User: The target is a carrier domain-containing protein from Actinomycetes, and the binder is an antibody Fv with heavy (HC) and light (LC) chains, each numbered sequentially.

Target: MTAAMSRDTAETTVRTALRGFAPESYLRAVSEDDSLRATLELDSIDYLTFIERLSAARGARIEEDDYPRLATIRSCVDFLTER

Starting design: VH: EVQLVQSGAEVKKPGASVKVSCKASGYSFSTSDFHWVRQAPGQGLEWIGYIDLILGLPTYARKFQGRVTMTADTSTSTVYMELSSLRSEDTAVYYCAREPEELRGVIAYWGQGTLVTVSS VL: DVQVTQSPSSLSASVGDRVTITCRSSQSYPKPKFPNTASWYLHKPGKAPQLLIYETSKLASGVPDRFSGSGSGTDFTLTISSLQPEDFATYYCQQEYMDLYTFGQGTKVEIK

Computed backbone of the complex, before any changes:
Amino acid sequence: MTAAMSRDTAETTVRTALRGFAPESYLRAVSEDDSLRATLELDSIDYLTFIERLSAARGARIEEDDYPRLATIRSCVDFLTER
Amino acid sequence: EVQLVQSGAEVKKPGASVKVSCKASGYSFSTSDFHWVRQAPGQGLEWIGYIDLILGLPTYARKFQGRVTMTADTSTSTVYMELSSLRSEDTAVYYCAREPEELRGVIAYWGQGTLVTVSS
Amino acid sequence: DVQVTQSPSSLSASVGDRVTITCRSSQSYPKPKFPNTASWYLHKPGKAPQLLIYETSKLASGVPDRFSGSGSGTDFTLTISSLQPEDFATYYCQQEYMDLYTFGQGTKVEIK
């Protein structure tokens, strides 16, 4: 079991995992409650790439059953900070 | 204030490698992304790449892919850029630079530069 | 990679002059909600580059308001409203496209 991230580290991790999907100026303006897929117009491959980046940062695979929990920056942070 | 201090000047022969270091102080190191930019004599600024410290993943300009490696050591708050197979045209001042945490994608804080001279 | 071209390559000006430098990108993001932006830097020999403008028009901390930026699409402009002695330097625009960063070739501003 890995130790849980702090919320500050988790938010940085989520925002880092979004690099390249949109201009950085646009990504900075994404609200933590915005739908990531809709706001960034991510296709299925983009979204899976994002999930893979989160999995790598967390040190553990993210199961498909958890994907619905990863819709916003806030929900991703909540997910990453769980024990 | 954030401070980036780079290693000293280097003189190398063609075909060798150089590894330039950049030590960050006065700020949390692990949440920053670091860029490397160079300027050859009489030339403009040239972006080499950046490394994100959360994922440890570098992104390199296509011109440098295969010759550059960027790494970090969080225990010493230091990032590194290694350039291999040096040629005379790699003679340049190499800068590290960092993004402010709140302004990702903005290259705002710069080191003092490291002169690398490649000559026979 | 995106090509970033500045104009002019050099110019001569006097203290007090208004100076305009342009920057053009070879590509634009395909989606209207993803606008291109430019950053501008000042660089003097022997010193580190200094950020002046980010996100096309936002002044970096500590930068005097005689510097301004504008533009959209693929065309961007840096303006110095009244040139000061410390402003004689080389200016670079820089753009980010698809996580790649590109500097223009530079514009040298020299004393007339």

How does this design sit?

Expert: All structures and binding effects here come from computation, not measurement. Target Arg19 is surrounded by HC Asp33, HC Tyr50, HC Glu99, LC Asp99 and LC Tyr101. CDR-H2 rests on the target helix carrying Thr12, Thr13 and Thr16, while CDR-L1 covers target Pro23 and Tyr26 and reaches Glu41.

User: What does HC D33N/R104P do?

Expert: Computed binding goes up, making this mutant the current lead. In CDR-H3, proline gives up arginine's contact with target Thr16 but packs against Arg28 and removes a positive charge near Arg19. In CDR-H1, asparagine loses the salt bridge to target Arg19. Relief of repulsion may outweigh that loss, though neither edit is tested alone.

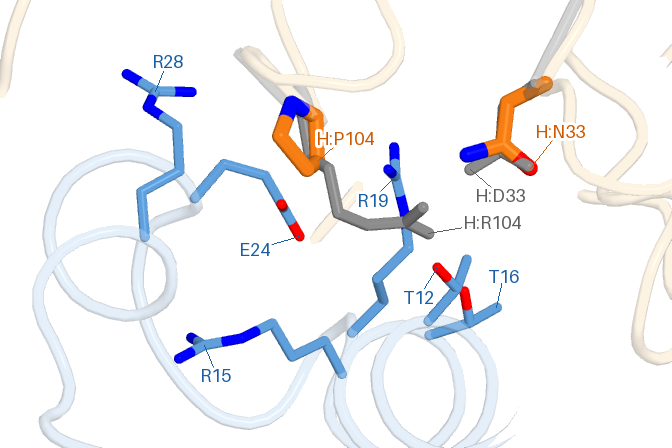
HC D33N/R104P near target Thr16, Arg19 and Arg28, with old side chains gray, new ones orange and target residues blue. The close-ups each come from a single predicted structure, whose polar contacts are dashed; the text counts only contacts that most of the models share.

User: And LC P35K, in CDR-L1?

Expert: It is predicted to boost binding and joins the current lead. Both side chains only graze target Pro23 and Ser25, and LC Lys31 loses its salt bridge to target Glu41, so the contacts do not explain the gain.

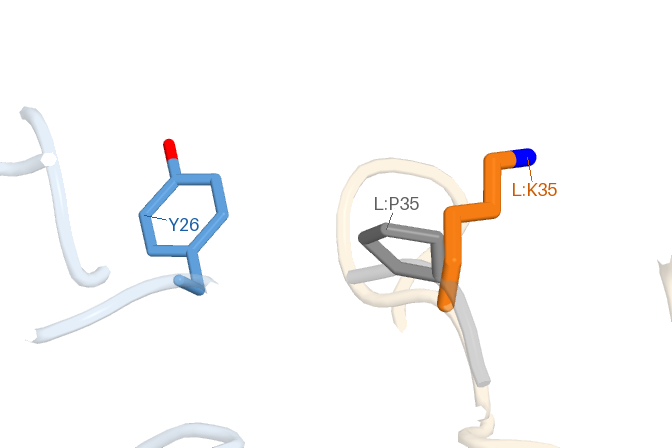
LC P35K with target Tyr26.

User: What about LC K31Y in the same loop?

Expert: Computed binding holds steady, so the current lead stays. Tyrosine still lies against target Glu41 but lacks lysine's hydrogen bonds to the Leu40 and Glu41 backbone. New contacts from LC Lys33 and LC Phe34 may compensate.

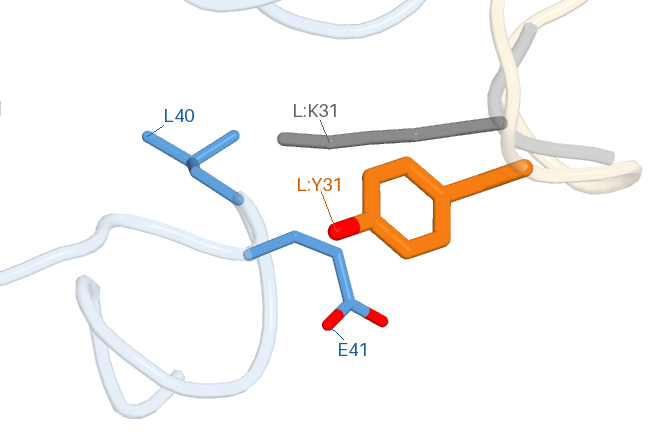
LC K31Y beside target Leu40 and Glu41.

User: How does HC Y50E, in CDR-H2, fare?

Expert: It is predicted to bind about as well and is not kept. A salt bridge to target Arg19 replaces tyrosine's hydrogen bond and packing, apparently an even trade.

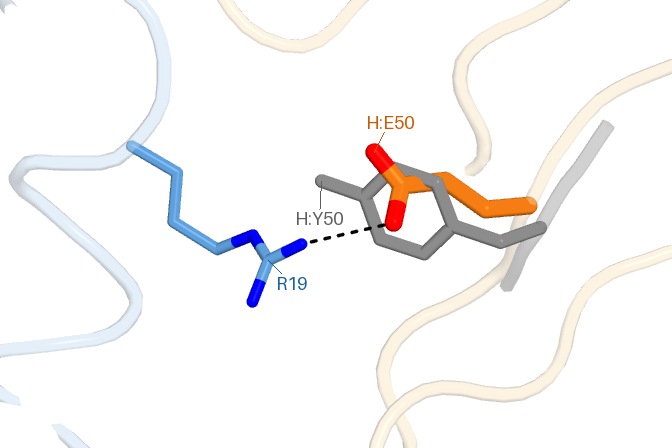
HC Y50E with target Arg19.

User: What happens with HC G105A/LC F34A?

Expert: Computed binding goes down sharply. LC Phe34 nestles against target Ala22, Pro23, Tyr26 and Leu40, whereas alanine reaches only Pro23. HC Ala105 presses on target Glu24, which glycine hardly met, and CDR-H2 loses some helix packing. Uncovering the hydrophobic patch is a plausible cause, but either edit could contribute.

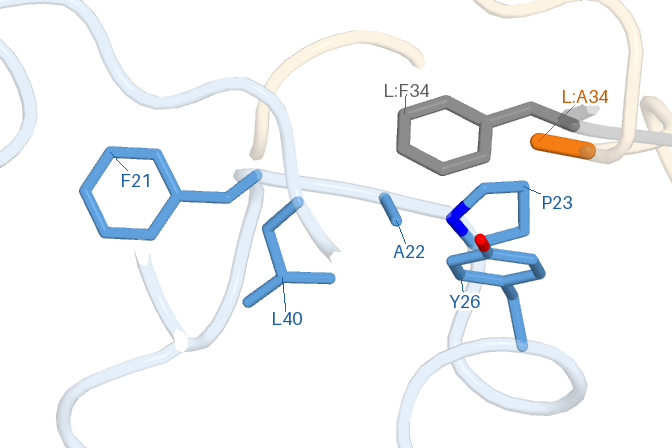
LC F34A among target Ala22, Pro23, Tyr26 and Leu40.

User: And HC G105P/LC D99N?

Expert: This mutant brings a large predicted loss. In CDR-L3, asparagine reduces the salt bridge with target Arg19 to a hydrogen bond. The new proline meets target Glu24, and neighbouring HC Pro104 loses its backbone hydrogen bond to target Arg28. The missing charge, a strained CDR-H3 or both may be responsible.

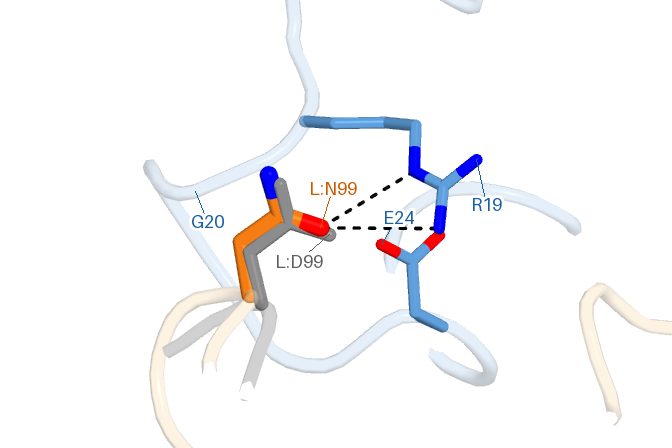
LC D99N near target Arg19, Gly20 and Glu24.

User: What does LC Y29A/Y101G do?

Expert: It is predicted to bind far worse. LC Tyr29 leaned on target Pro23 and LC Tyr101 hydrogen-bonded to target Arg19, while neither small replacement holds a stable contact. LC Asp99 also loses its salt bridge, suggesting wider disruption around that arginine.

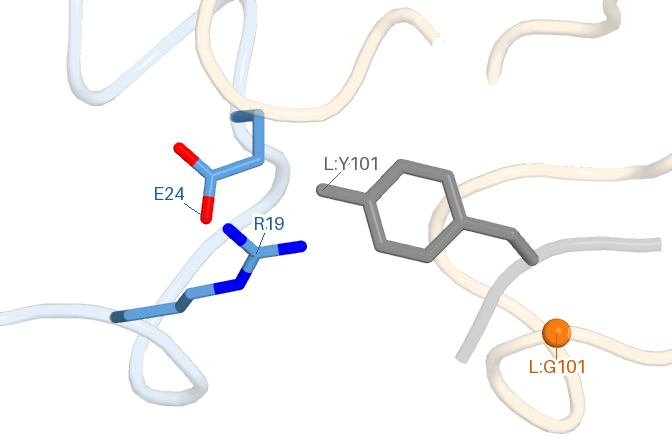
LC Y101G with target Arg19 and Glu24.

User: How about LC F34Y?

Expert: Computed binding is essentially unchanged, and phenylalanine stays. The ring still covers target Ala22, Pro23 and Tyr26, while a hydrogen bond to the Leu40 backbone replaces packing there. Either aromatic seems to suit this patch.

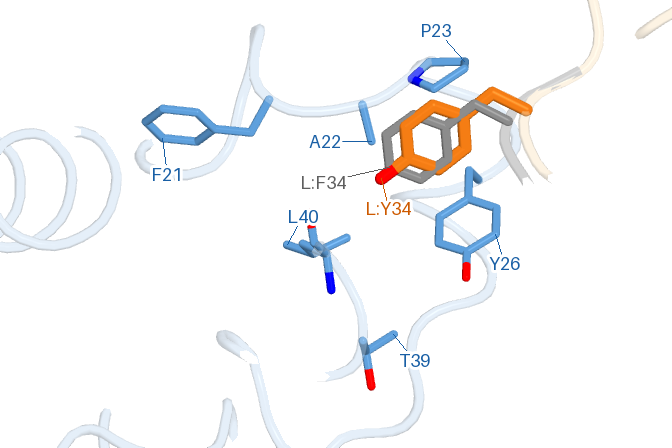
LC F34Y among target Ala22, Pro23, Tyr26 and Leu40.

User: And LC K31H/Y101E?

Expert: The pair is predicted to diminish binding greatly. Histidine stays in contact with target Glu41, but glutamate scarcely reaches target Arg19, and both tyrosine's hydrogen bond and the LC Asp99 salt bridge disappear. Since LC position 31 tolerated tyrosine, Y101E is the likelier cause, though it is not isolated.

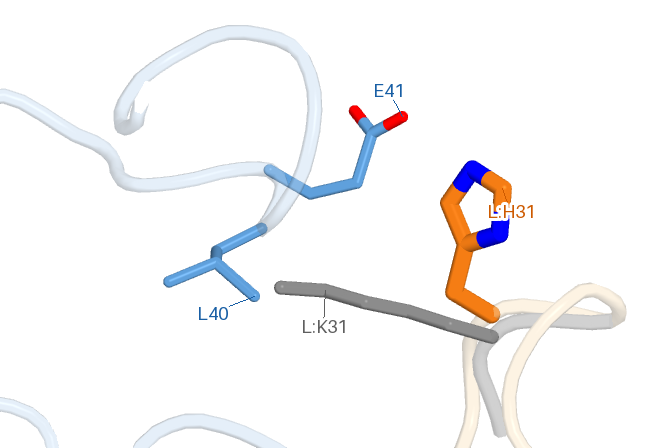
LC K31H beside target Leu40 and Glu41.

User: What comes of LC Y29V/F34P?

Expert: Computed binding drops steeply. Both rings that covered target Pro23 are gone, and proline may reshape CDR-L1. The mutant cannot be placed reliably on the target, so this explanation is tentative.

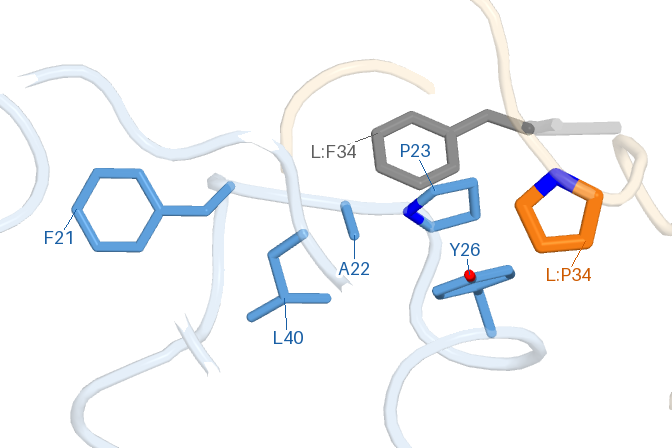
LC F34P laid onto the earlier design's pose, near target Pro23, Tyr26 and Leu40.

User: What about HC D52S, in CDR-H2?

Expert: It gives a predicted gain and enters the current lead. Aspartate sat against target Thr16, which serine only brushes. No new contact explains the gain, but a small neutral residue may avoid the cost of partly burying a charge.

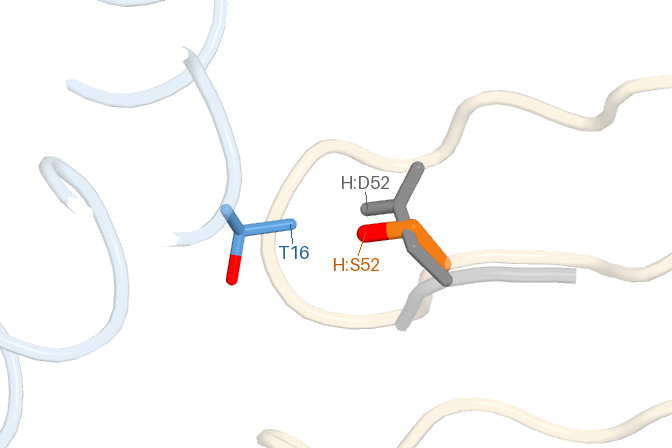
HC D52S with target Thr16.

User: And nearby HC I54H?

Expert: This mutant is predicted to bind worse. Histidine keeps isoleucine's packing with target Thr12 and Thr13 but loses Thr16. An aliphatic side chain probably fits the threonine methyl groups better than a polar ring does.

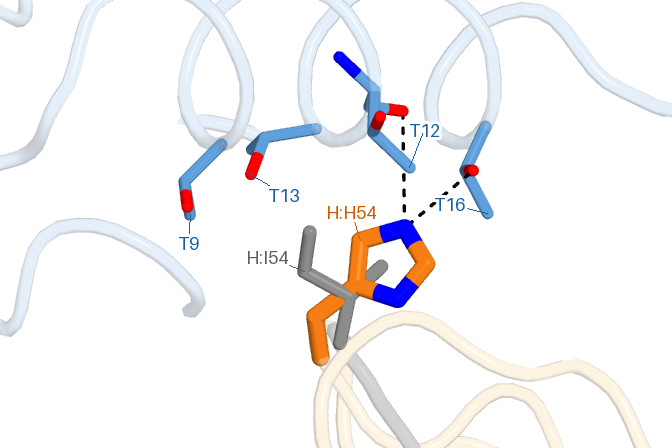
HC I54H along target Thr12, Thr13 and Thr16.

User: How does LC E96A, in CDR-L3, fare?

Expert: Predicted binding stays level, leaving the current lead in place. Alanine gives up packing against target Glu24 and a hydrogen bond to its backbone. These may matter little, or new packing by HC Leu55 and HC Leu57 may offset them.

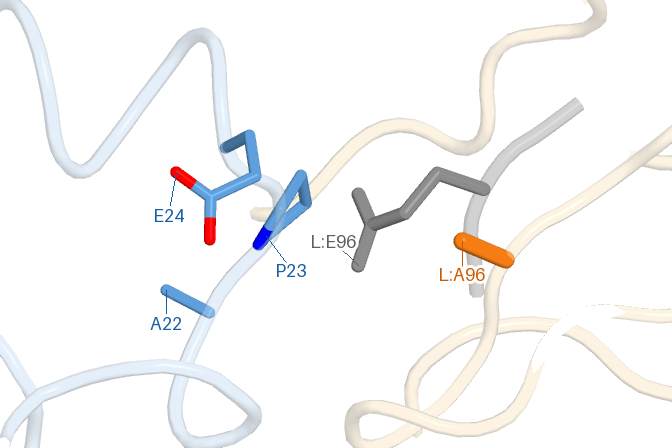
LC E96A near target Ala22, Pro23 and Glu24.

User: What does HC T31N/LC M98L do?

Expert: Computed binding hardly moves, and neither edit is kept. Before and after, the CDR-H1 residue merely skims target Thr12 and the CDR-L3 residue target Gly20, so little seems at stake.

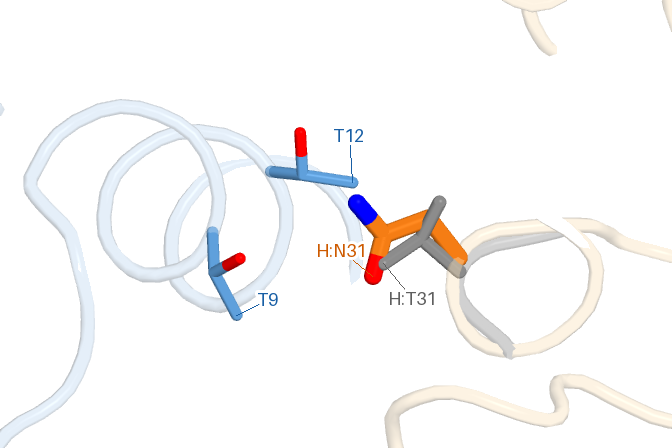
HC T31N with target Thr9 and Thr12.

User: And HC I54V?

Expert: No real change in binding is predicted, so isoleucine stays. Valine lets go of target Thr12 but holds Thr13 and Thr16. Set beside histidine, this suggests that aliphatic packing on Thr16 matters more than reaching Thr12.

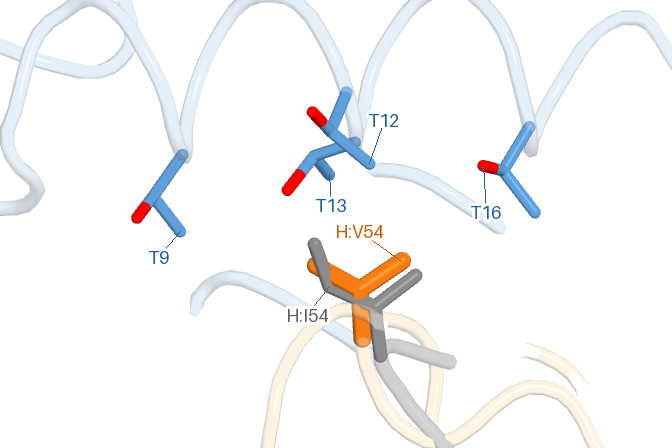
HC I54V along target Thr12, Thr13 and Thr16.

User: What about HC E102T, in CDR-H3?

Expert: Computed binding is much the same, and the edit is set aside. Both residues make only glancing contact with target Arg28, so the charge appears dispensable.

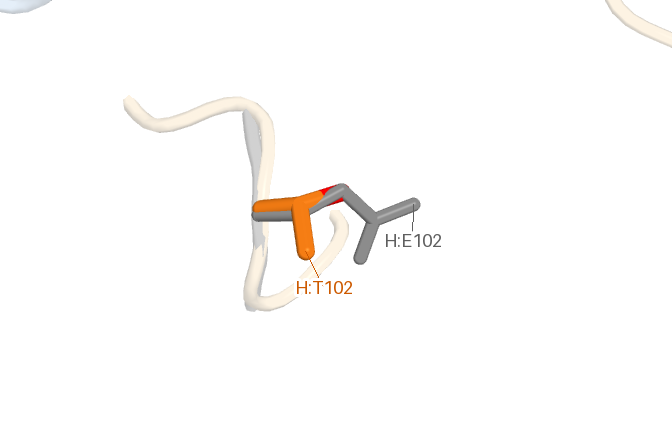
HC E102T, with no target residue close enough to draw.

User: And HC Y50W/LC E96N?

Expert: The mutant is predicted to bind about as well as the current lead, which stands. Tryptophan lies against target Arg19 without tyrosine's hydrogen bond, and asparagine loses hold of target Glu24. As with LC E96A, extra CDR-H2 packing may compensate.

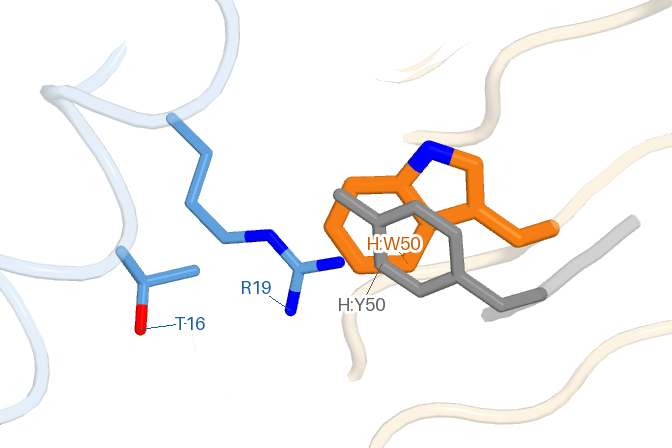
HC Y50W with target Thr16 and Arg19.

User: Which design is best overall?

Expert: The one carrying HC D33N/D52S/R104P and LC P35K. It is predicted to bind far better than the start, with a confidently modelled interface.

Final design: VH: EVQLVQSGAEVKKPGASVKVSCKASGYSFSTSNFHWVRQAPGQGLEWIGYISLILGLPTYARKFQGRVTMTADTSTSTVYMELSSLRSEDTAVYYCAREPEELPGVIAYWGQGTLVTVSS VL: DVQVTQSPSSLSASVGDRVTITCRSSQSYPKPKFKNTASWYLHKPGKAPQLLIYETSKLASGVPDRFSGSGSGTDFTLTISSLQPEDFATYYCQQEYMDLYTFGQGTKVEIK

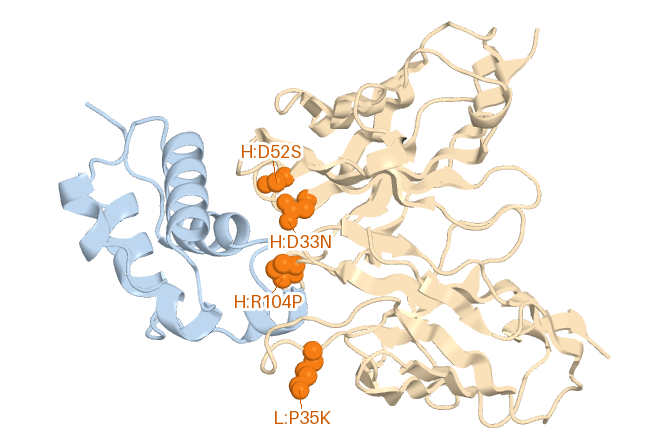
The final complex, with the target pale blue, the binder pale orange and side chains that differ from the start as orange spheres.

User: What does this target want from a binder?

Expert: The predictions favor surrounding target Arg19 with the acids HC Glu99 and LC Asp99 and a hydrogen-bonding LC Tyr101, while HC position 50 accepts an aromatic or glutamate. More acid is not automatically better, as neutral serine is preferred at HC 52.

They also favor aromatics at LC 29 and 34 over target Pro23, and a branched aliphatic at HC 54 against target Thr16. In the best design, LC Lys33 pairs with target Glu41, while LC Glu55 and HC Pro104 hold target Arg28. Lysine beats proline at LC 35 for unclear reasons.

They argue against histidine at HC 54 and, on the evidence of paired edits only, against placing positive charge beside target Arg19, removing the LC interface aromatics or replacing HC Gly105.